Substituting residues in an antibody against the metal binding domain of Ada

The surface that this antibody covers is made mostly of loops, with short helical stretches along one side, and it mixes hydrophobic patches with charged side chains. It belongs to the metal binding domain of Ada from Fulvimarina, and the binder is an Fv of paired heavy-chain and light-chain variable domains. All structures and binding effects described here are predicted by computer, and none has been measured in a laboratory.

Target sequence: MPLQNRVTPEGDFVAHPSRSGLFMGNRGILHDETKQLGSARWRHKHWIICRLVFAGRQREMMSKGAYTELFFLDEAVALAAGHRPCAECRREAFKAFQAAFAGPGKEPMSAKAMDDALHRMRIDKRTKAPSRAGLAAETLPDGAFIRMENESWLILGKNRLRYRPSGYDKTEPRPSGLVPVLTPLPSLAALRNGYRPVLHESATRLSG

Starting antibody: VH: EVQLQQSGAELVKAGASVKLSCPASGLTSLLLQSHWVKQRPEQGLEWIGRIILKAGDTKFDPKFQGKATITADTSSNTAYLQLSSLTSEDTAVYYCARRTPFSPDYWGQGTTLTVSS VL: DIQMTQSSSSFSVSLGDRVTITCKATEDLDYVLAWYQQKPGSAPRLLISGADDLETGVPSRFSGSGSGKDYTLSITSLQTEDVATYYCQQHLDGYSTFGGGTKLEIK

Structure prediction before any mutation:
Amino acid sequence: MPLQNRVTPEGDFVAHPSRSGLFMGNRGILHDETKQLGSARWRHKHWIICRLVFAGRQREMMSKGAYTELFFLDEAVALAAGHRPCAECRREAFKAFQAAFAGPGKEPMSAKAMDDALHRMRIDKRTKAPSRAGLAAETLPDGAFIRMENESWLILGKNRLRYRPSGYDKTEPRPSGLVPVLTPLPSLAALRNGYRPVLHESATRLSG
Amino acid sequence: EVQLQQSGAELVKAGASVKLSCPASGLTSLLLQSHWVKQRPEQGLEWIGRIILKAGDTKFDPKFQGKATITADTSSNTAYLQLSSLTSEDTAVYYCARRTPFSPDYWGQGTTLTVSS
Amino acid sequence: DIQMTQSSSSFSVSLGDRVTITCKATEDLDYVLAWYQQKPGSAPRLLISGADDLETGVPSRFSGSGSGKDYTLSITSLQTEDVATYYCQQHLDGYSTFGGGTKLEIK
Repeated sequence: MPLQNRVTPEGDFVAHPSRSGLFMGNRGILHDETKQLGSARWRHKHWIICRLVFAGRQREMMSKGAYTELFFLDEAVALAAGHRPCAECRREAFKAFQAAFAGPGKEPMSAKAMDDALHRMRIDKRTKAPSRAGLAAETLPDGAFIRMENESWLILGKNRLRYRPSGYDKTEPRPSGLVPVLTPLPSLAALRNGYRPVLHESATRLSG
Repeated sequence: EVQLQQSGAELVKAGASVKLSCPASGLTSLLLQSHWVKQRPEQGLEWIGRIILKAGDTKFDPKFQGKATITADTSSNTAYLQLSSLTSEDTAVYYCARRTPFSPDYWGQGTTLTVSS
Repeated sequence: DIQMTQSSSSFSVSLGDRVTITCKATEDLDYVLAWYQQKPGSAPRLLISGADDLETGVPSRFSGSGSGKDYTLSITSLQTEDVATYYCQQHLDGYSTFGGGTKLEIK
């Protein structure tokens, strides 16, 4: 049976057999010795986006005493879920994100400072921040995720692409007007400031 | 619970080779790395190298290239450090450590290697 | 290769002191720096990762700071159990380097 460790743009953990994801991360030890998730969805604030490393064989996951492995279709999904590039294994991506996060002419923030800022926004989602319901879709940067028609959609150029755990499977025109934005505001600012998330190949195929 | 139980103390003649082991329990991950660290008596810590267990990818400090080899057996969750052409400079405590980025690390108790003439 | 220099190999300190240990790298580390404490006969203990992120269970009197090539470990009120040797370590691009260590000794 597939483990409940695929992360959606909404930040939900779902069980899915797909192995299409490009990235992984963790939020601490979230599972018990039977590999079942408890009620916690995080145990620390360092929500990273790490390079997927695979030895060509299935490995035991969610081991006792190990951090719960979380998988993302691509970096845009991981950003929407509140993760950010890992400074250690993805140094170039981290530096680009760090600069974009701070904004032009601003001093870069430490990993801890960025995680604290992200945590303030990504946890407050359950209190329903008005800014997510009030952003004009025309102004959203590429790589942002929105909620529309009970689905999660990637904004990319003139289009929106429907998210599935296995890849993007549908393209529609970018909407106009106010839409709920899933990507946390600090990460949205980073995208506006030029951060280019790595996208799953299905996004490239669908956008042409 | 994560536990690293390094192999016991070694007394080895100069010119020989030795293979130290670091089996671990309770810890598996796609990002998991095993690191080896040398510490001579009353000296500082020297990083030798590391292996990404599930990928087999290794990296070494230049000072240990040609001296050290790091391998892993993923089925037994064990990392190994092999040292060749031993000299008195190799007399040290050798630590293994398991870690992932921005996460707690776990250290073994160290293995004392003594190289005799 | 990235080299790490700790400015002092030892400090003579008194209980209650504010102690500052510095670490300088030959390249920008982008906050990818850790601090370790080691007592005789024991393995190193991680205190701080990411330059300023205090590890769970480490007393709040410890703090890390710095950027670029220059990093600092501070202890704001030295306790008896803090007498140890302290190492900085970088973890960039799958490589690592330790500083030479700084030993704290009671006056």

Residues are numbered sequentially along each chain, not by an antibody numbering scheme. Each mutant is built on and compared with the template, the highest-ranking design up to that point. At the start, heavy-chain CDR-H1 lies against target Met24 and Phe71, CDR-H3 reaches target Tyr67 and Glu88, and the light-chain loops gather around target Arg91.

Heavy-chain A55S, in CDR-H2, ranks lower than the starting design. Ala55 only grazes target Val53, and with serine the complex cannot be modelled reliably. So marginal a contact does not explain the result, and the substitution is dropped.

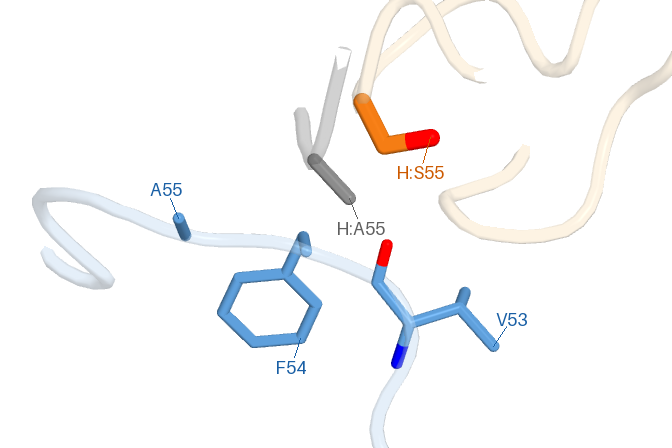
Heavy-chain A55S near target Val53, Phe54 and Ala55, with the old side chain in gray, the new one in orange and target residues in blue. In every panel, a dashed line is a polar contact in that particular model; the discussion ignores those that don't recur across predictions.

Light-chain Y31E, in CDR-L1, is predicted to strengthen binding. The tyrosine hydrogen-bonds to the backbone of target Pro108 and leans on Met109 and Ser110. Glutamate instead sits against target Ser110 and Ala111 and hydrogen-bonds to the backbone of Ala111 and Lys112. These residues begin a helix, where exposed amide groups typically welcome a negative charge, which may account for the gain. Elsewhere, light-chain Asp52 loses its bond to target Ser110, while heavy-chain Thr28 and Tyr106 gain bonds to target Ser63 and Gly65. This mutant becomes the template.

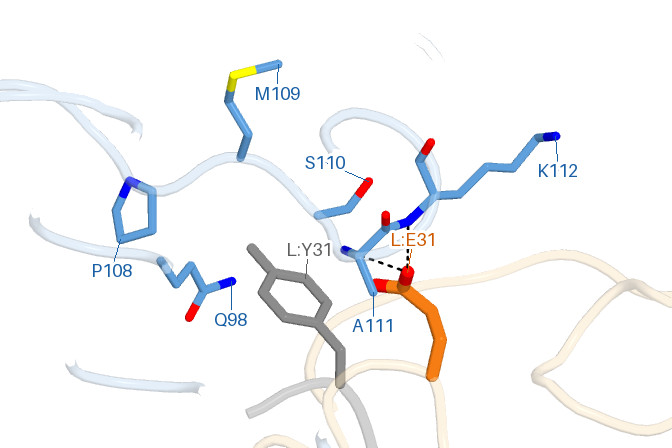
Light-chain Y31E with target Pro108, Met109, Ser110, Ala111 and Lys112.

Heavy-chain K54A, in CDR-H2, is predicted to be tolerated, with no clear gain. In this template the lysine rests against target Phe54, and alanine does too, while heavy-chain Leu30 picks up target Arg59. The long, charged side chain appears dispensable, but the template stays as it is.

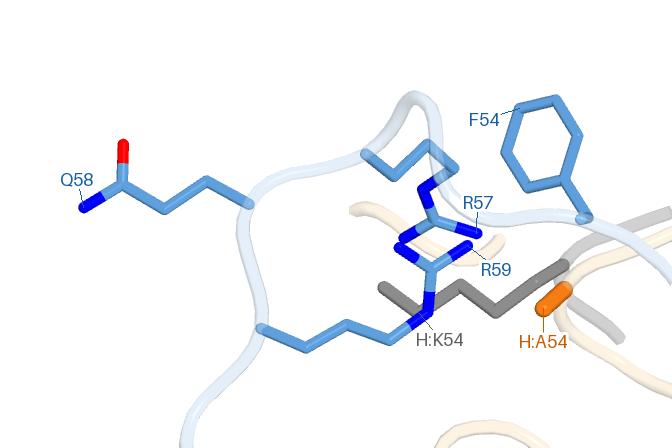
Heavy-chain K54A beside target Phe54, Arg57, Gln58 and Arg59.

With heavy-chain L30I, in CDR-H1, predicted binding is essentially unchanged. Leucine touches target Met61 and Phe71, whereas isoleucine touches Met24, Leu52 and Phe71. One set of hydrophobic contacts seems to replace another of similar worth, and leucine is kept.

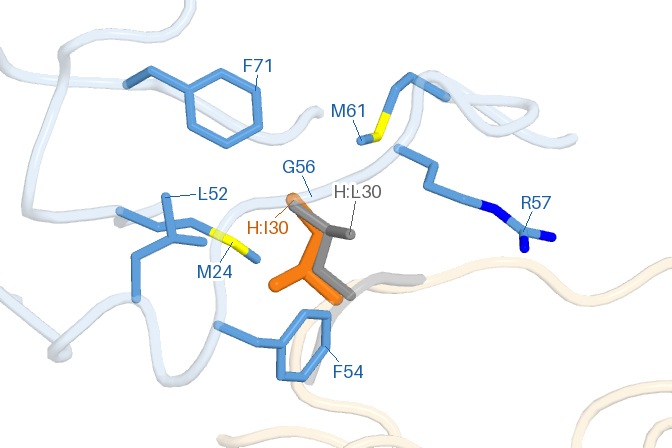
Heavy-chain L30I among target Met24, Leu52, Met61 and Phe71.

The light-chain L92M mutant, altered in CDR-L3, is predicted to bind more weakly. Both side chains lie against target Arg91, but the mutant loses the salt bridge from light-chain Glu27 to that arginine, and the bonds from heavy-chain Thr28 to target Ser63. New contacts with target Cys50 and His46 apparently do not compensate. Flexible methionine may support the arginine less well than branched leucine, which stays.

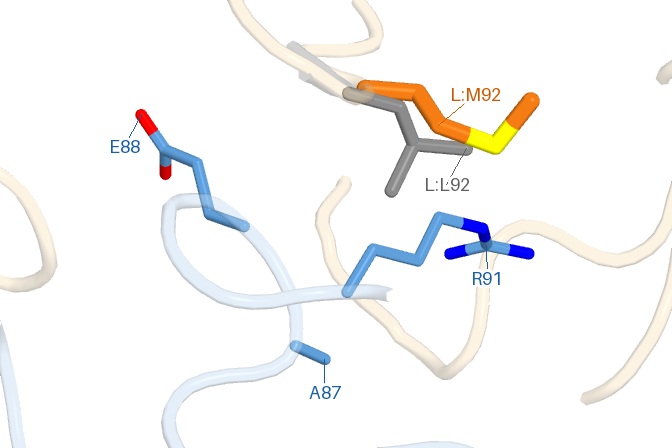
Light-chain L92M next to target Ala87, Glu88 and Arg91.

Heavy-chain K54A combined with heavy-chain F102Y, in CDR-H3, is predicted to be advantageous. Ala54 only brushes target Phe54 and Arg59. Where Phe102 touches target Ile48, Tyr102 covers both Ile48 and His46, and its backbone hydrogen-bonds to target Asn26. Heavy-chain Ser29 and Leu30 also engage target Arg59. Since K54A alone makes little difference, the tyrosine is the likelier contributor, perhaps by seating the loop better, though it is not tested alone. Both substitutions enter the template.

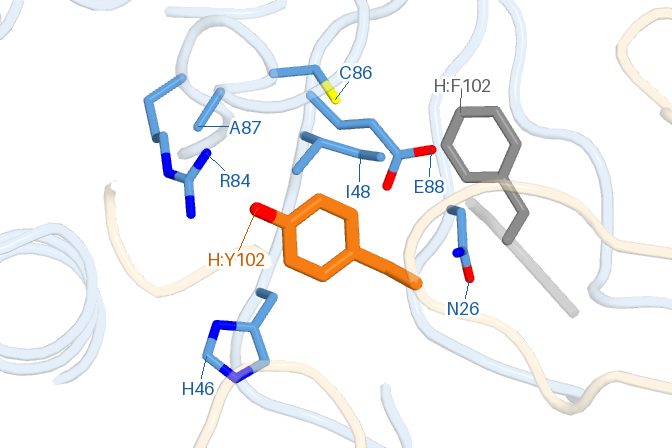
Heavy-chain F102Y near target Asn26, His46 and Ile48, with the old binder laid onto the new pose.

Light-chain E27D, in CDR-L1, ranks level with the template and is not adopted. The shorter acid keeps the salt bridge to target Arg91, although light-chain Asp93 loses its own. Either acid seems able to serve here, possibly because this arginine has several partners within reach.

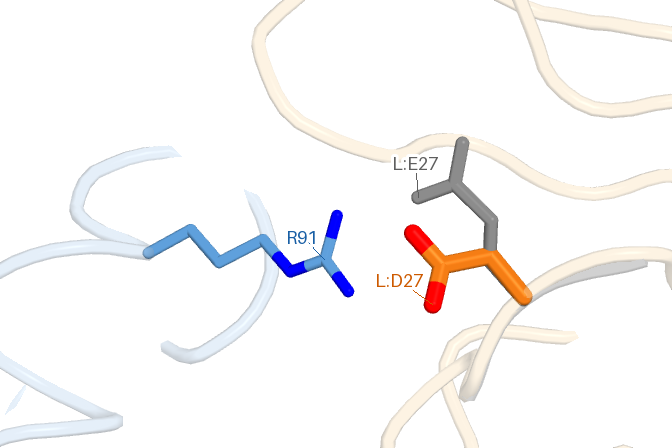
Light-chain E27D facing target Arg91.

Heavy-chain L31T, in CDR-H1, is predicted neither to strengthen nor to weaken binding. Leucine contacts target Met24 and Cys50, while the smaller, more polar threonine meets Phe54 instead. Heavy-chain Ser29 and Leu30 also give up contacts with target Arg59 and Met24. The unchanged rank suggests that this loop can settle in more than one way, and the template retains leucine.

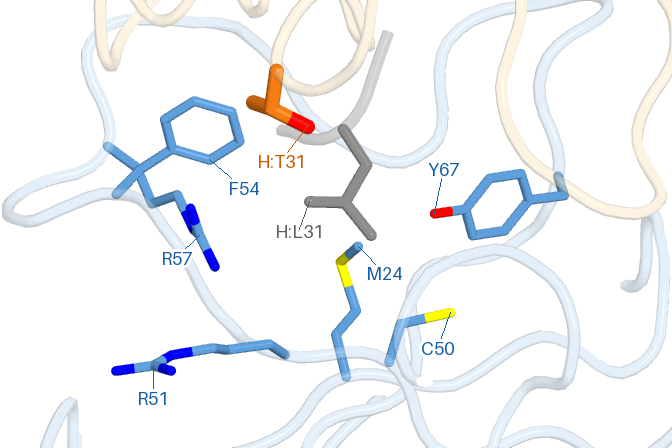
Heavy-chain L31T with target Met24, Cys50 and Phe54.

Heavy-chain Y102P is predicted to be severely damaging. Proline still touches target Ile48 and reaches Tyr67, but the contact with His46 and the backbone bond to Asn26 disappear. Heavy-chain Pro101 also loses its bond to Asn26, and heavy-chain Thr100 and Ser103 leave Tyr67 as Pro104 moves against it. Proline has no amide hydrogen and restricts the backbone, so placing it directly after another proline probably reshapes CDR-H3. Tyrosine remains.

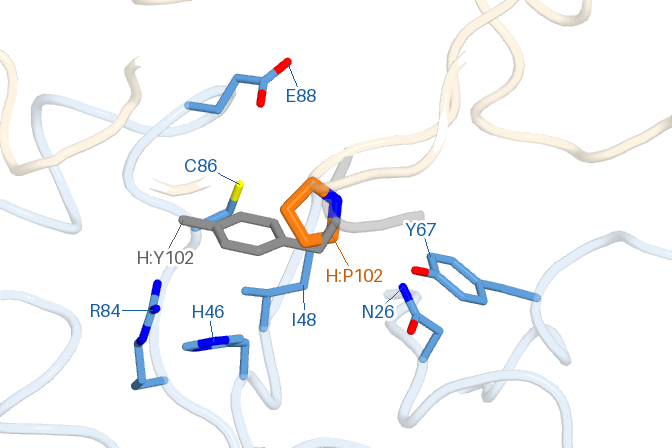
Heavy-chain Y102P amid target Asn26, His46, Ile48 and Tyr67.

Heavy-chain A55S, made now on the current template, is predicted to be tolerated without any advantage. Alanine skims target Phe54, serine rests on Val53, and heavy-chain Glu1 gains a salt bridge to target Lys64. The substitution is not kept, but its earlier low rank seems to reflect that background, or an uncertain model, more than a dislike of serine.

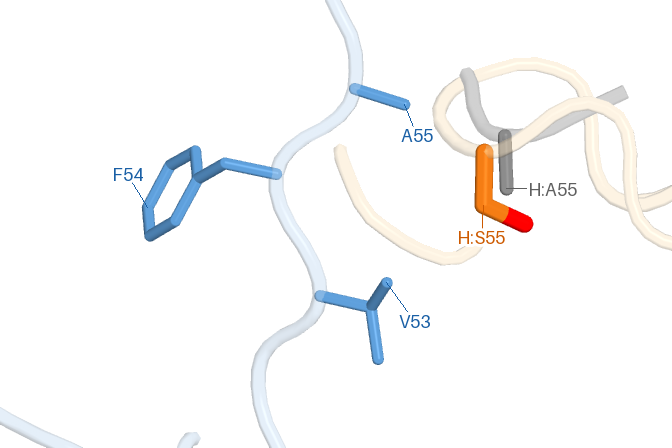
Heavy-chain A55S alongside target Val53, Phe54 and Ala55.

The mutant pairing heavy-chain I52V, in CDR-H2, with light-chain D53N, in CDR-L2, ranks about the same as the template. Neither isoleucine nor valine makes a consistent target contact here. Light-chain Asp53 hydrogen-bonds to target His46, whereas asparagine makes only glancing contact with His44 and His46. That bond appears to contribute little, although the paired effects cannot be separated. Neither substitution is carried forward.

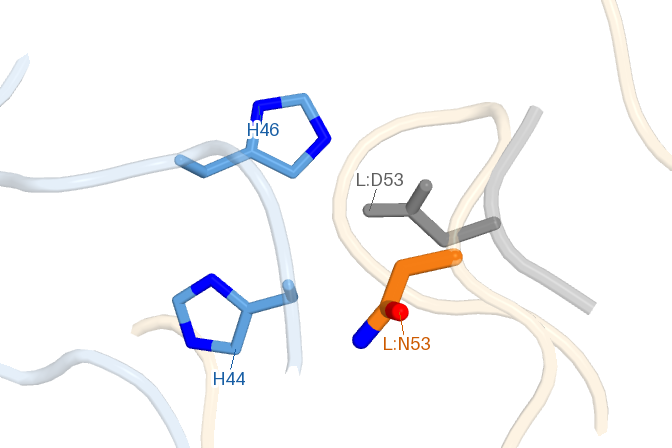
Light-chain D53N near target His44 and His46.

For heavy-chain A55V, no real change in binding is predicted. Valine lies against target Val53 and Phe54, where alanine hardly reaches Phe54. The added hydrophobic contact looks sensible, but may be too peripheral to matter, so alanine stays.

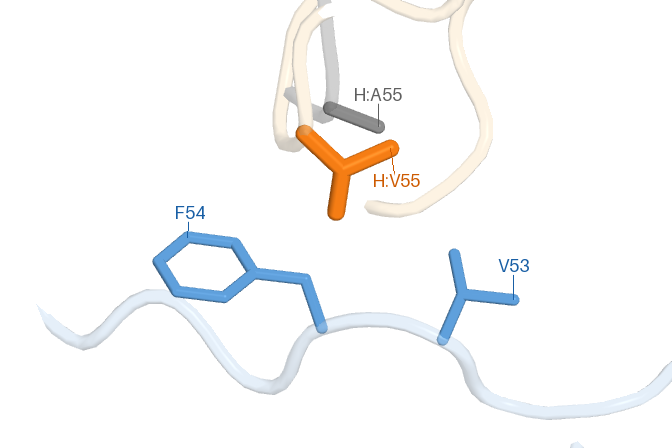
Heavy-chain A55V against target Val53 and Phe54.

Light-chain D53R is predicted to bind about as tightly as the template. Arginine lies against target His46 in place of the aspartate's hydrogen bond, and heavy-chain Pro101 and Tyr106 lose their bonds to target Asn26 and Gly65. With acidic, neutral and basic residues all accepted, charge seems unimportant at this position. The template is unchanged.

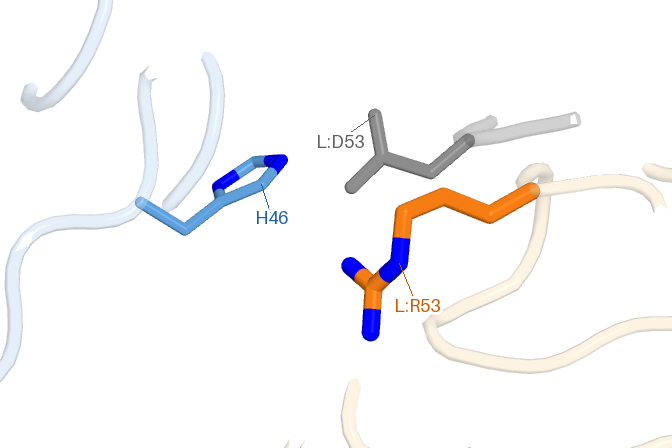
Light-chain D53R beside target His46.

Heavy-chain T28H, in CDR-H1, leaves the ranking much as it was. Threonine hydrogen-bonds to the backbone of target Glu60 and, through its own backbone, to Ser63. Histidine simply rests against Glu60, and heavy-chain Ser29 loses its bond to target Arg59. Hydrogen bonds to a surface loop compete with water, which may be why losing them costs so little. Threonine is retained.

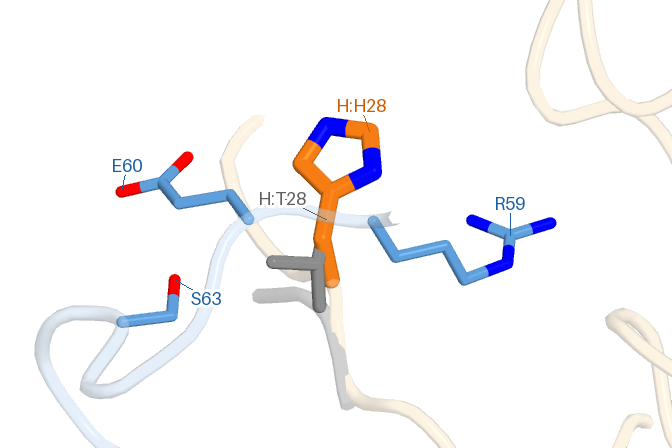
Heavy-chain T28H with target Arg59, Glu60 and Ser63.

Together, heavy-chain Y102F and light-chain L92M are predicted to weaken binding. Phenylalanine touches target His44, His46 and Ile48 but lacks the backbone bond to Asn26, while methionine stays against target Arg91 as leucine does. L92M ranks lower by itself on an earlier template, so this result cannot show how much the tyrosine's hydroxyl is worth. Both substitutions are discarded.

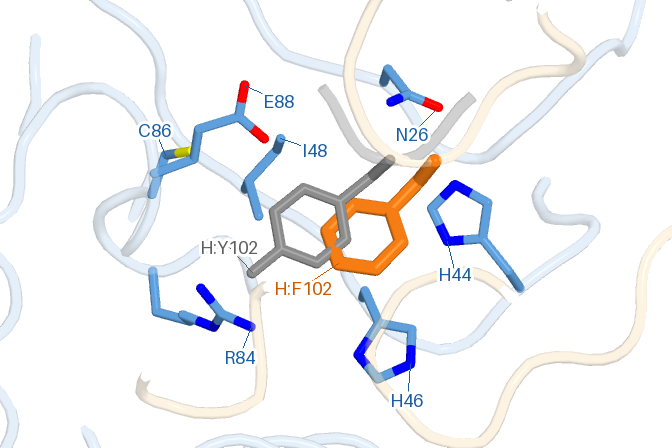
Heavy-chain Y102F near target Asn26, His44, His46 and Ile48.

The heavy-chain T100D mutant, altered in CDR-H3, is predicted to bind more tightly. Threonine only rests against target Tyr67, while aspartate keeps that contact and adds a hydrogen bond. A carboxylate is a good acceptor for a tyrosine hydroxyl, which plausibly explains the gain. CDR-H1 also rearranges, with heavy-chain Ser29 exchanging target Arg59 for Ser63, Leu31 reaching target Met61, and Leu27 leaving target Ala66. This mutant becomes the template.

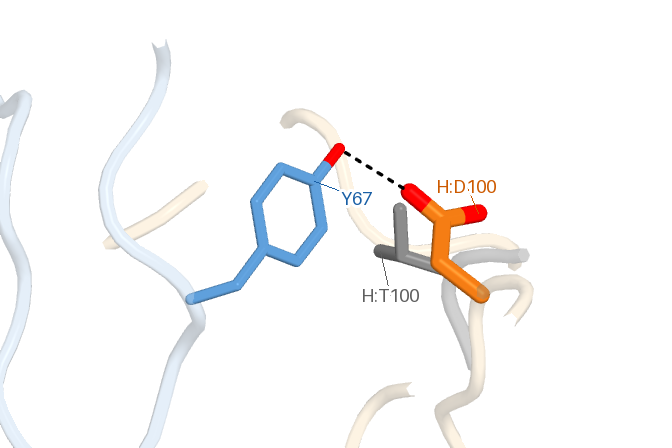
Heavy-chain T100D next to target Tyr67.

Heavy-chain R99F, in CDR-H3, with light-chain D30R, in CDR-L1, ranks far lower. In the template, heavy-chain Arg99 forms a salt bridge with target Glu88, and light-chain Asp30 pairs with target Arg91 and Lys95 while lying against Phe94. The mutant yields no dependable model, so its contacts are unknown. Phenylalanine cannot pair with an acid, and arginine would bring positive charge to an already basic patch. Either change or both could be responsible, and neither is kept.

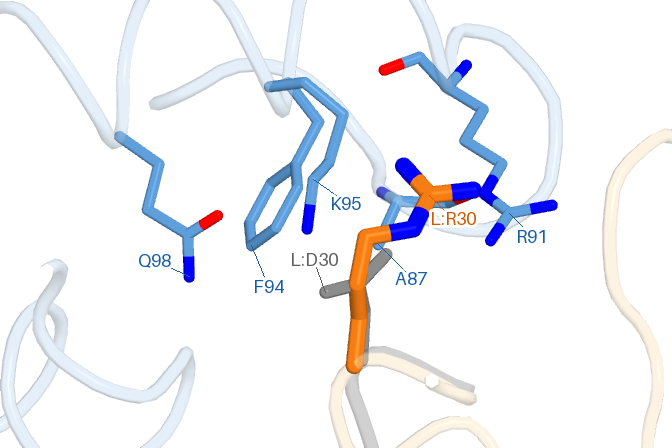
Light-chain D30R near target Arg91, Phe94 and Lys95, with the mutant laid onto the earlier design's pose.

The best design overall carries light-chain Y31E and heavy-chain K54A, T100D and F102Y. It ranks far higher than the starting antibody, and its interface is predicted with confidence.

Final antibody: VH: EVQLQQSGAELVKAGASVKLSCPASGLTSLLLQSHWVKQRPEQGLEWIGRIILAAGDTKFDPKFQGKATITADTSSNTAYLQLSSLTSEDTAVYYCARRDPYSPDYWGQGTTLTVSS VL: DIQMTQSSSSFSVSLGDRVTITCKATEDLDEVLAWYQQKPGSAPRLLISGADDLETGVPSRFSGSGSGKDYTLSITSLQTEDVATYYCQQHLDGYSTFGGGTKLEIK

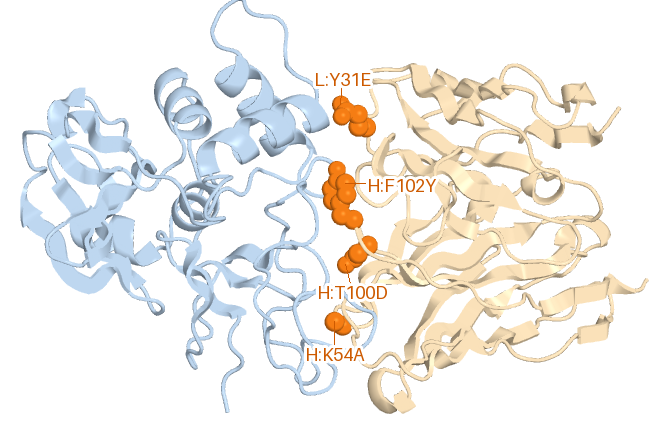
The whole final complex, with the target in pale blue, the antibody in pale orange and the side chains that differ from the start as orange spheres.

Against this target, the predictions favor an acidic light-chain surface. Glu31 suits the start of the helix at target Ala111 and Lys112, while light-chain Glu27, Asp30 and Asp93 pair with target Arg91, and Asp30 also with Lys95. Leucine is preferred to methionine at light-chain position 92, against the same arginine. In the heavy-chain CDR-H3, the favored arrangement has Arg99 opposite target Glu88, Asp100 bonded to target Tyr67, and an aromatic residue at 102, tyrosine in the best design, covering target His46 and Ile48 with its backbone bonded to Asn26.

The predictions argue against proline at heavy-chain position 102, and against disrupting the charge pairs at heavy-chain 99 and light-chain 30, though these are only tested together. Heavy-chain positions 28, 30, 31, 54 and, on the later template, 55 accept the alternatives tried, as does light-chain 53. The predicted gains lie mainly in matching the target's exposed backbone and polar groups through CDR-L1 and CDR-H3.